# Binder design against probable cyclic pyranopterin monophosphate synthase

The target is probable cyclic pyranopterin monophosphate synthase.

Target sequence: MSDDSELTHVTDDGDAQMVDVGEKPDTARRAVARGEITLQPSTVAAIETNDVEKGDVLAVARVGAIQAVKHTWETVPMCHQIPITNVDTEFSTSETAVELTVAVETTGKTGCEMEALEGVTTGLNVVWDMVKAAEKDADGQYPDTGIDSVEVIEKEKRAL

Starting binder sequence: GVTEKEVEDALENFLAFIKKPYEGMSERGRETAVQFIEEFTASDMRELYKSFRESQRRKGEKVTKVTFRDLLKKYSLEEIKRRALEVLGR

Predicted complex (target, then binder):
């Protein structure tokens, strides 16, 4: 006999667990993710001087990142829609890379690190799309371009 | 702090900043941008204003000392959004 719901997982010793997740208190949640895109030095320079024909690369990427944070529930199947209370985005550049850091805040019962990750990956993908003509070689390949080091660097949970 | 004229000038320059990438978008991209602006919270608009000030810095222009909070003291979020949509021809 099992006293658990249809989602219960029964162990080898017959122990079944049901967790009532509806009783968890809401908390303030924050997560920070970062990543970078490696580019040719000339492309980074063009981004820094706003010399890209399509407009301000980092401004468009920031909007794309914010959109992705808010729409993560539509693309990551196990993520529920959560109330995003703040998105903070920061870009920095080196000679060969653009780094994006996305901090996300929410209030609720689950964290927001997946939202931060989606913001980073989409924001950097927007950078790539806007500079792809400069990054392609004669064969239409991207030998010098890559998105790397996408990671969660901070998670925080605070009582309300 | 900042004068009324400085706040007005900052808003006008920010609106011009919004218009430029919009003009380079496809028709679908333009429709999406309008929808985003309509749905923006104050936090979202602040992030876009951050991009405006960063753009000034990258171009070697004098970065406006007017903060987004200064804009909100004179204009509501809804007024800023209305003007943004207006410069986009909406």
């Amino acid at each position: 006999m099992s006293d658990d719901s249809e989602l219960t997982h029964v162990t080898d010793d017959g122990d079944a667990q049901m967790v009532d997740v509806g009783e968890k208190p809401d908390t303030a949640r924050r997560a920070v993710a970062r990543g970078e895109i490696t580019l040719q030095p000339s492309t980074v320079a063009a981004i820094e001087t706003n010399d890209v024909e399509k407009g301000d690369v980092l401004a468009v990427a920031r909007v794309g990142a914010i959109q992705a944070v808010k729409h993560t529930w539509e693309t990551v199947p196990m993520c529920h829609q959560i109330p995003i209370t703040n998105v903070d985005t920061e870009f920095s550049t080196s000679e060969t890379a653009v780094e994006l850091t996305v901090a996300v805040e929410t209030t609720g019962k689950t964290g927001c690190e997946m939202e931060a990750l989606e913001g980073v990956t989409t924001g950097l993908n927007v950078v790539w799309d806007m500079v792809k003509a400069a990054e392609k070689d004669a064969d239409g390949q991207y030998p010098d371009t890559g998105i790397d080091s996408v990671e969660v660097i901070e998670k925080e949970k605070r009582a309300l | 702090g900042v004068t009324e004229k400085e706040v007005e000038d900052a808003l006008e320059n920010f609106l011009a900043f919004i218009k430029k990438p919009y003009e380079g978008m496809s028709e679908r991209g333009r429709e999406t941008a309008v929808q985003f602006i309509e749905e923006f919270t104050a936090s979202d608009m602040r992030e876009l204003y951050k991009s405006f000030r960063e753009s000034q810095r990258r171009k070697g222009e004098k970065v406006t000392k007017v903060t987004f909070r200064d804009l909100l003291k004179k204009y509501s979020l809804e007024e800023i959004k209305r003007r943004a949509l207006e410069v986009l021809g909406r």

All structures and binding effects described here, however plausible, are computed predictions rather than measurements.

## The binder's helices and the target's surface

What happens with valine in place of Phe36, in the binder's second helix?

Predicted binding is essentially unchanged, and the starting sequence remains the best design so far. Phenylalanine rests against the target's Val63 and Gln67, whereas the smaller valine reaches only Gln67. Binder Pro21 gains a contact with target Val60, which may offset the loss.

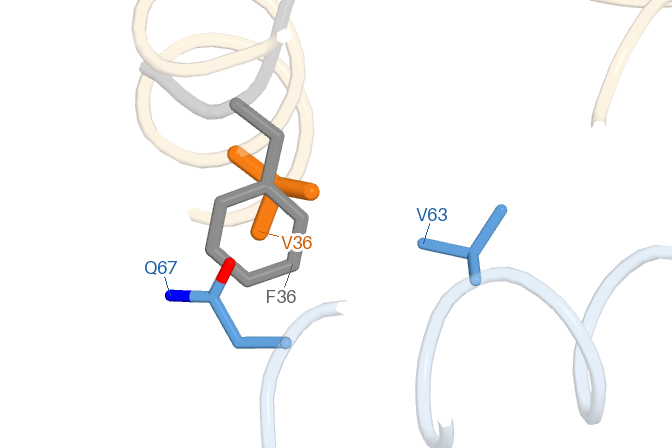
Valine (orange) in place of Phe36 (gray), with target Val63 and Gln67 (blue). Only one of the repeated predictions is pictured each time, with dashes for its possible hydrogen bonds; only those that persist from model to model count as bonds in the text.

How does the binder fare with tyrosine in place of Phe36 and, in its third helix, aspartate in place of Arg58?

Predicted affinity decreases sharply, and neither change is kept. The complex cannot be modelled reliably, so the new contacts are unknown. Arg58 had lain against target Glu48 and formed a salt bridge with target Asp56. Aspartate could be repelled there, but tyrosine's added hydroxyl may also contribute.

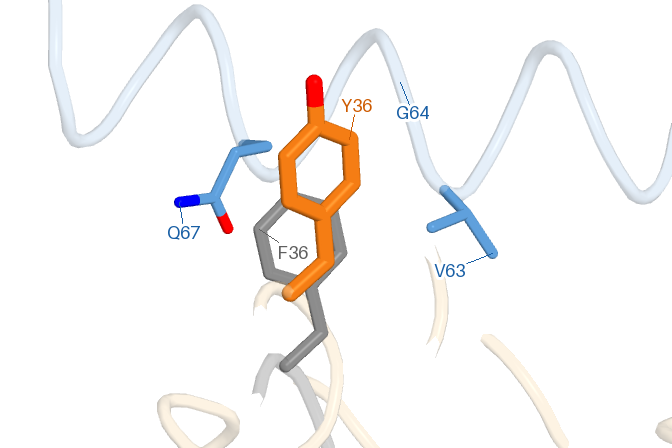
Tyrosine in place of Phe36, with target Val63, Gly64 and Gln67.

What is the effect of methionine in place of Arg46, early in the third helix?

The modelled interaction is about as strong as before, so arginine stays. Its hydrogen bond to target Asn86 disappears, and methionine finds no lasting partner. That bond appears dispensable, although new contacts, from binder Pro21 to target Val60 and binder Ser51 to target Arg62, may compensate.

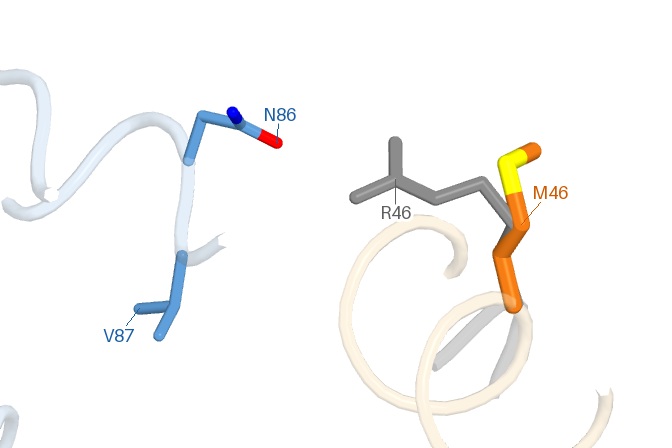
Methionine in place of Arg46, near target Asn86 and Val87.

What follows from isoleucine in place of Leu88, in the binder's fifth helix?

Predicted affinity stays about level, and the change is not adopted. Neither side chain makes steady contact with the target, and the two are alike in size and hydrophobicity.

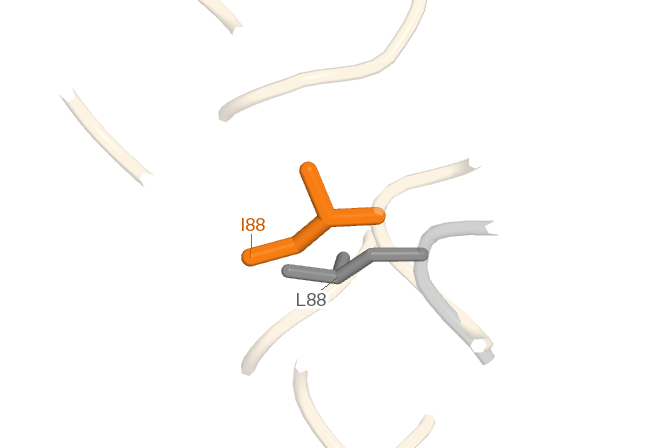
Isoleucine in place of Leu88, with no target residue close enough to be drawn.

## The third helix and its charged surroundings

What comes of combining serine in place of Thr32, in the second helix, with isoleucine in place of Glu47, in the third?

This design is expected to be a much weaker binder and is set aside, with no dependable bound arrangement. Thr32 had no steady partner, but Glu47 formed a salt bridge with target Arg62 and hydrogen bonds with the side chain and backbone of target Thr89. Isoleucine cannot supply these, making it the likelier cause, though it is not tested alone.

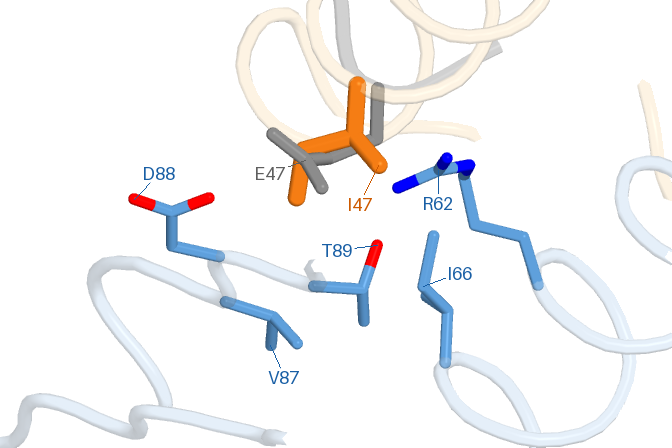
Isoleucine in place of Glu47, laid onto the earlier design's pose, with target Arg62, Ile66 and Thr89.

How does leucine in place of Glu54, farther along the third helix, affect the complex?

It is predicted to destabilize the complex severely, and glutamate is retained. Glu54 pairs with the target's Arg62, despite lying near the target's similarly charged Glu90. The variant cannot be placed with confidence, but the result suggests that the salt bridge outweighs that repulsion.

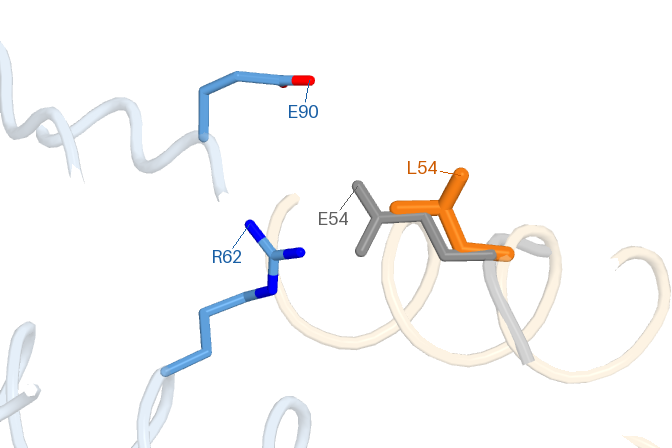
Leucine in place of Glu54, beside target Arg62 and Glu90.

What about leucine in place of Lys50, one helical turn earlier?

Predicted binding is greatly reduced, so lysine stays. Although close to the target's positive Arg62, Lys50 forms salt bridges with target Asp88 and Glu90 and a hydrogen bond to the backbone of target Thr89. Leucine has no charged tip to hold this strand, which may be why no convincing complex emerges.

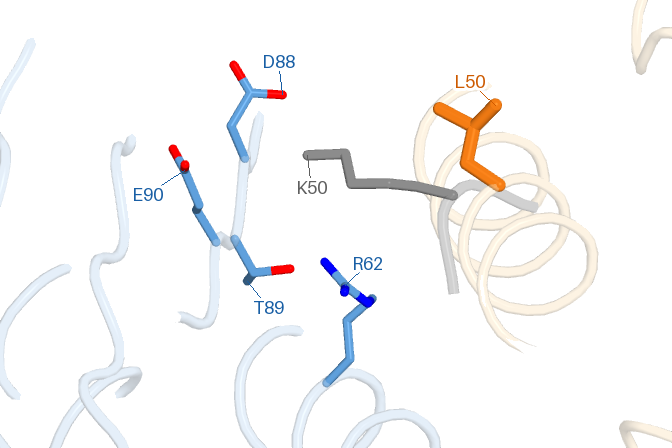
Leucine in place of Lys50, with target Arg62, Asp88, Thr89 and Glu90.

What happens with glutamine in place of Ser43 and histidine in place of Arg58, at opposite ends of the third helix?

The modelled interaction gets far weaker, leaving the binder's position uncertain, and both changes are dropped. Ser43 had hydrogen-bonded to target Asn86, and Arg58 had paired with target Asp56. Glutamine may be too long for its site, while histidine is shorter than arginine and mostly uncharged. Their effects cannot be separated.

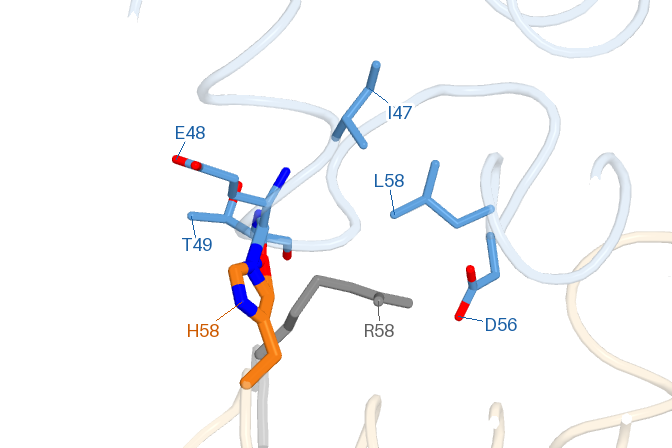
Histidine in place of Arg58, near target Glu48, Thr49 and Asp56.

How does the binder respond to threonine in place of Glu54?

Predicted affinity decreases steeply, and the best design so far stands. No trustworthy structure results, but threonine is short and neutral and cannot form the salt bridge to target Arg62. Together with the leucine result, this suggests that the position needs charge and reach, beyond mere polarity.

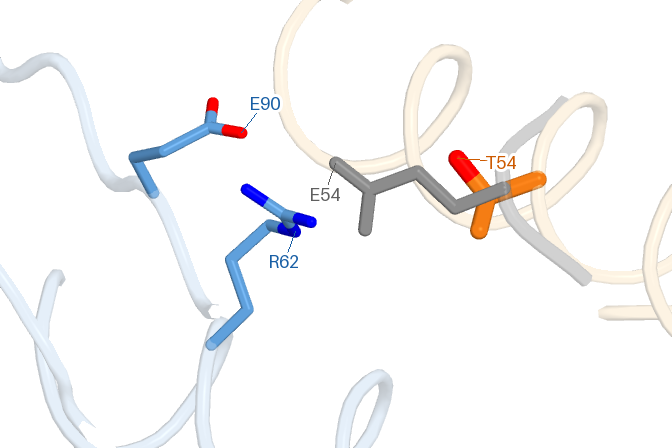
Threonine in place of Glu54, beside target Arg62 and Glu90.

What does alanine in place of Glu47 do?

Predicted binding is reduced, and the change is discarded. Alanine only grazes the target's Arg62 and Ile66, giving up the salt bridge and the hydrogen bonds to target Thr89. Binder Arg46 and Lys50 also lose their hydrogen bonds to the target strand. New contacts from binder Lys20 and Pro21 to target Gly55 and Val60 apparently cannot make up the difference.

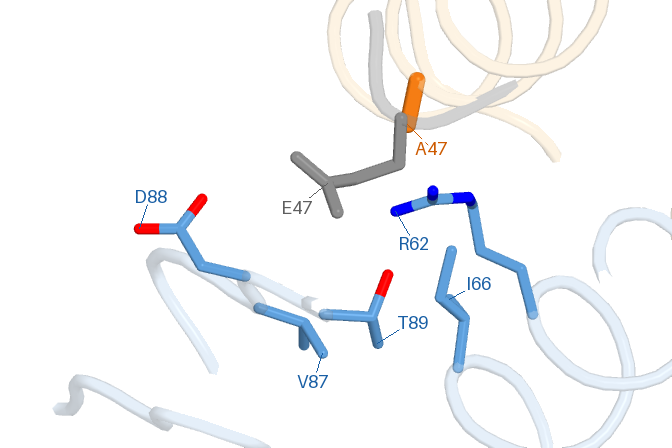
Alanine in place of Glu47, with target Arg62, Ile66 and Thr89.

What is the result of phenylalanine in place of Asp44, near the start of the third helix?

The design is expected to be a weaker binder, so aspartate remains. Asp44 forms a salt bridge with target Lys70, which an uncharged ring cannot reproduce. That loss is a plausible cause, although the model leaves the new contacts unresolved.

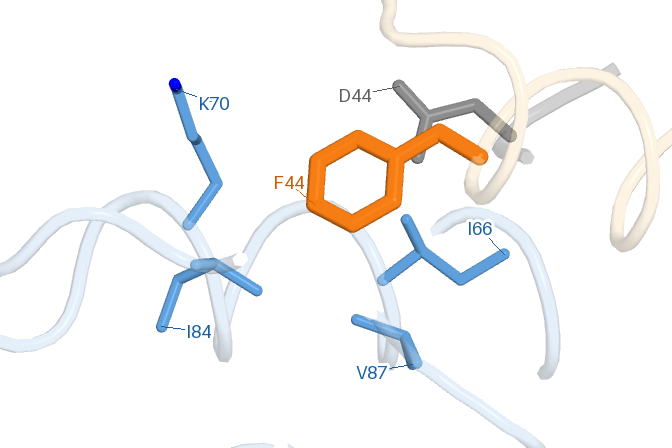
Phenylalanine in place of Asp44, among target Ile66, Lys70, Ile84 and Val87.

How does tyrosine in place of Ser51, midway along the same helix, turn out?

This change is predicted to destabilize the complex greatly and is not kept. Serine sits against target Ala59 and hydrogen-bonds to target Arg62. A large, rigid ring may not fit so close to the target helix, though no reliable structure is available to confirm crowding.

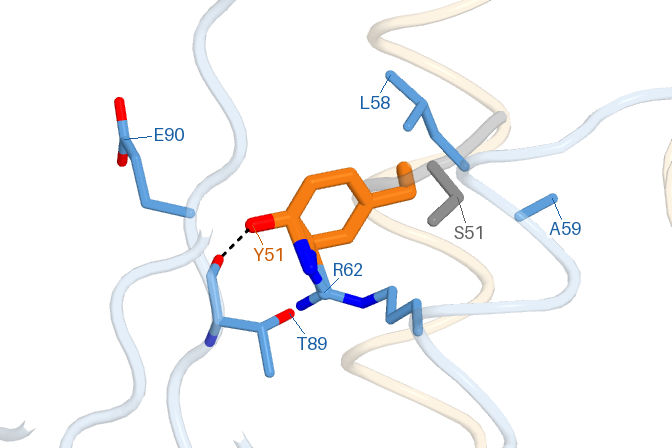
Tyrosine in place of Ser51, near target Leu58, Ala59 and Arg62.

What happens when neighbors change together, with tyrosine in place of Glu47 and phenylalanine in place of Leu48?

Predicted binding is much reduced, no clear binding geometry is found, and both changes are left behind. Tyrosine removes the charge that paired with target Arg62, while phenylalanine adds bulk where leucine only brushed target Val63. The alanine result points toward the loss of Glu47, but either ring could contribute.

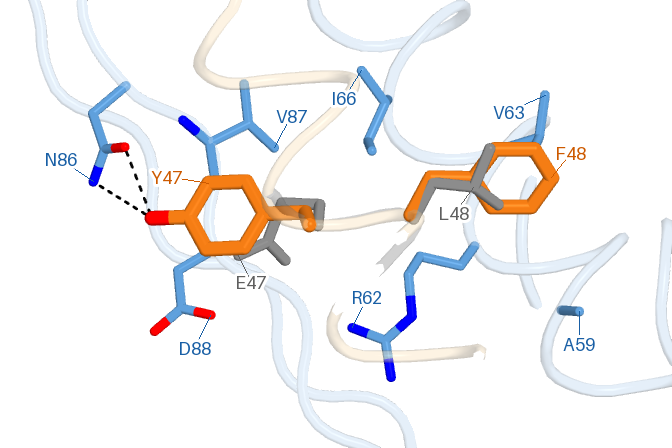
Tyrosine in place of Glu47 and phenylalanine in place of Leu48, with target Arg62, Val63, Ile66 and Asp88.

And what does leucine in place of Ser51 do?

The modelled interaction gets much weaker, so the starting sequence is still the best design so far. Leucine's contacts cannot be assigned, but its side chain cannot hydrogen-bond to target Arg62. As with tyrosine, an awkward shape or the lack of a well-placed polar group may be responsible.

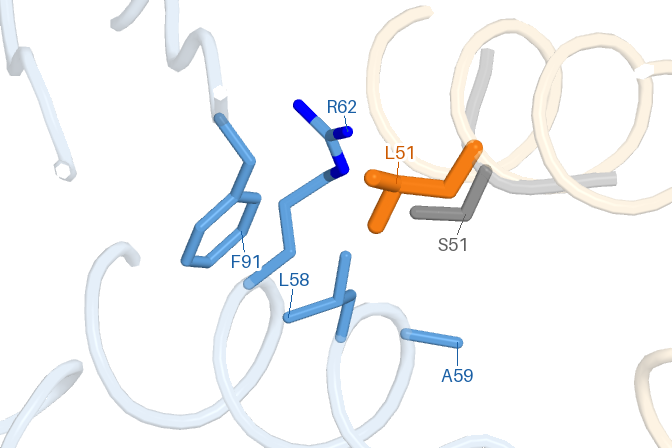
Leucine in place of Ser51, laid onto the earlier design's pose, with target Leu58, Ala59 and Arg62.

## The loop between the second and third helices

What is the effect of asparagine in place of Thr41, in this binder loop?

Predicted affinity increases greatly, making this the best design so far. Threonine made only glancing contact with target Lys70, whereas asparagine hydrogen-bonds to the backbone of target Ile84. Binder Phe40 now meets target Ile66, and binder Ser43 bonds to the backbone of target Val87. The amide's longer reach may anchor the loop and help seat its neighbors.

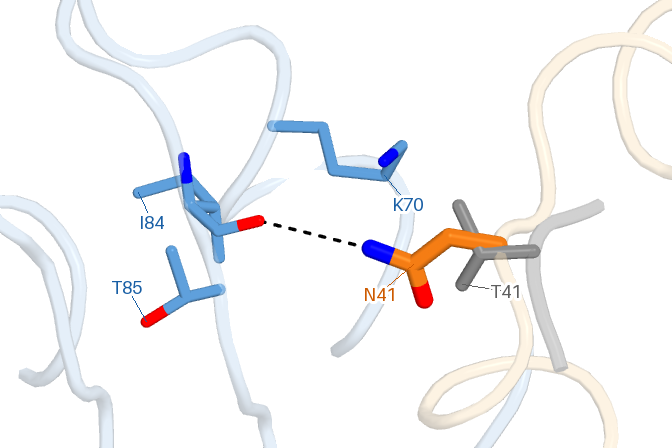
Asparagine in place of Thr41, with target Lys70, Ile84 and Thr85.

With Asn41 carried forward, what comes of alanine in place of Phe40?

Predicted binding is much improved, and Ala40 joins the best design so far. The ring's contact with target Ile66 is gone, and alanine scarcely reaches target Lys70. However, binder Phe36 now lies against Ile66, and the backbone of binder Glu39 hydrogen-bonds to Lys70. Removing bulk may let the second helix settle more favorably.

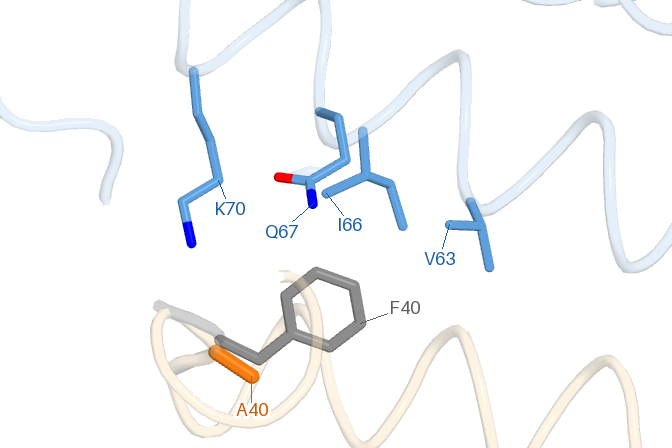
Alanine in place of Phe40, near target Val63, Ile66, Gln67 and Lys70.

## Around the target's Ala59 and Arg62

How does that design fare with leucine in place of Pro21, in the first helix, and glutamine in place of Ser51?

The pair is predicted to stabilize the complex, and both changes are kept. Pro21 had no steady partner, whereas leucine touches target Ala59. Glutamine preserves the hydrogen bond to Arg62 while lying along the target's Leu58, Ala59 and Arg62. Its flexible chain and polar tip may suit a site where tyrosine and leucine fared poorly, but the loop now differs too, and neither change is tested alone.

Elsewhere, binder Thr32 and Gln35 take over from Phe36 in contacting target Gln67. Target Asp56 gains a hydrogen bond from binder Ser55 but loses its salt bridge with binder Arg58.

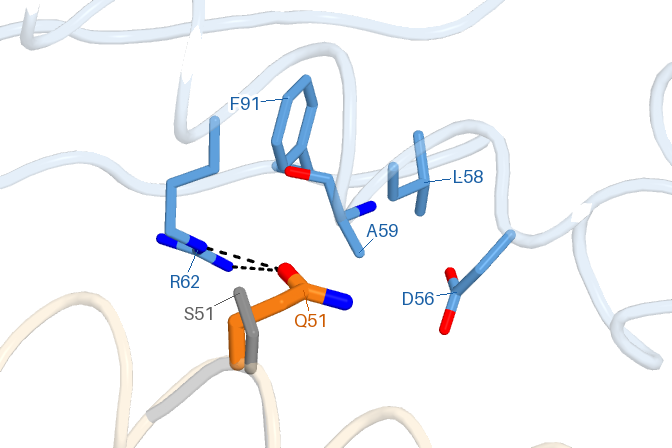
Glutamine in place of Ser51, with target Asp56, Leu58, Ala59 and Arg62.

On this background, what happens with aspartate in place of Glu47?

Predicted affinity decreases sharply, and glutamate stays. Aspartate remains near the target's negative Asp88 but loses the salt bridge to target Arg62 and the hydrogen bonds to target Thr89. Binder Gln35, Asn41 and Ser43 also lose hydrogen bonds, though binder Ser55 gains one to target Asn50. With the charge unchanged, the shorter side chain is the likely problem.

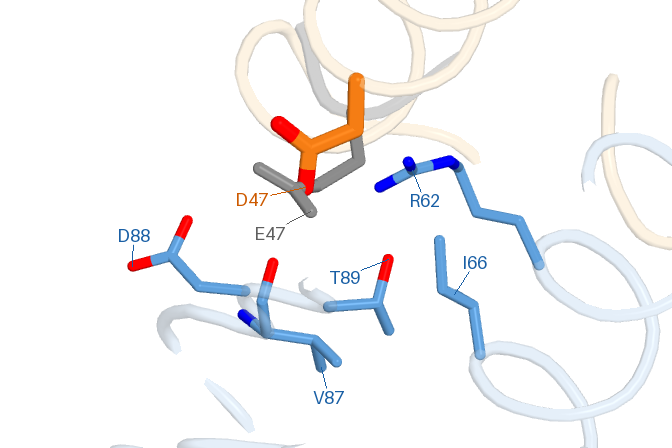
Aspartate in place of Glu47, with target Arg62, Asp88 and Thr89.

## The whole interface

The best design overall has leucine in place of Pro21, alanine in place of Phe40, asparagine in place of Thr41 and glutamine in place of Ser51. Its interface is modelled with confidence, and it is expected to be a far stronger binder than the starting design.

Its sequence: GVTEKEVEDALENFLAFIKKLYEGMSERGRETAVQFIEEANASDMRELYKQFRESQRRKGEKVTKVTFRDLLKKYSLEEIKRRALEVLGR

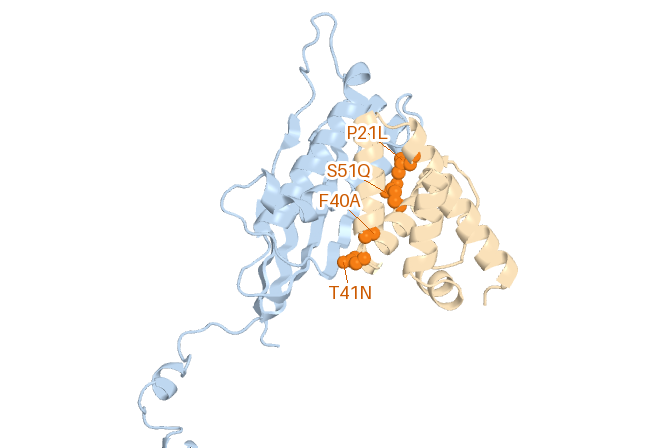
The whole complex, with the target pale blue, the binder pale orange and the side chains that differ from the start as orange spheres.

The predictions favor a third helix whose charges complement the target's. Binder Glu47 and Glu54 pair with target Arg62, binder Lys50 with target Asp88 and Glu90, and binder Asp44 with target Lys70. Every uncharged replacement tried at these positions comes with reduced predicted binding, and position 47 appears to need glutamate's length as well as its charge.

In the binder's loop, the predictions favor a small side chain at 40 and an amide at 41 that reaches the target backbone. Near target Ala59, they favor the binder's hydrophobic Leu21 together with its flexible, polar Gln51. Valine at binder position 36, methionine at 46 and isoleucine at 88 are tolerated without predicted gain, while the importance of binder Ser43 and Arg58 is unsettled because they change only in paired designs. The predictions argue against tyrosine or leucine at 51, and against trading the central salt bridges for hydrophobic bulk.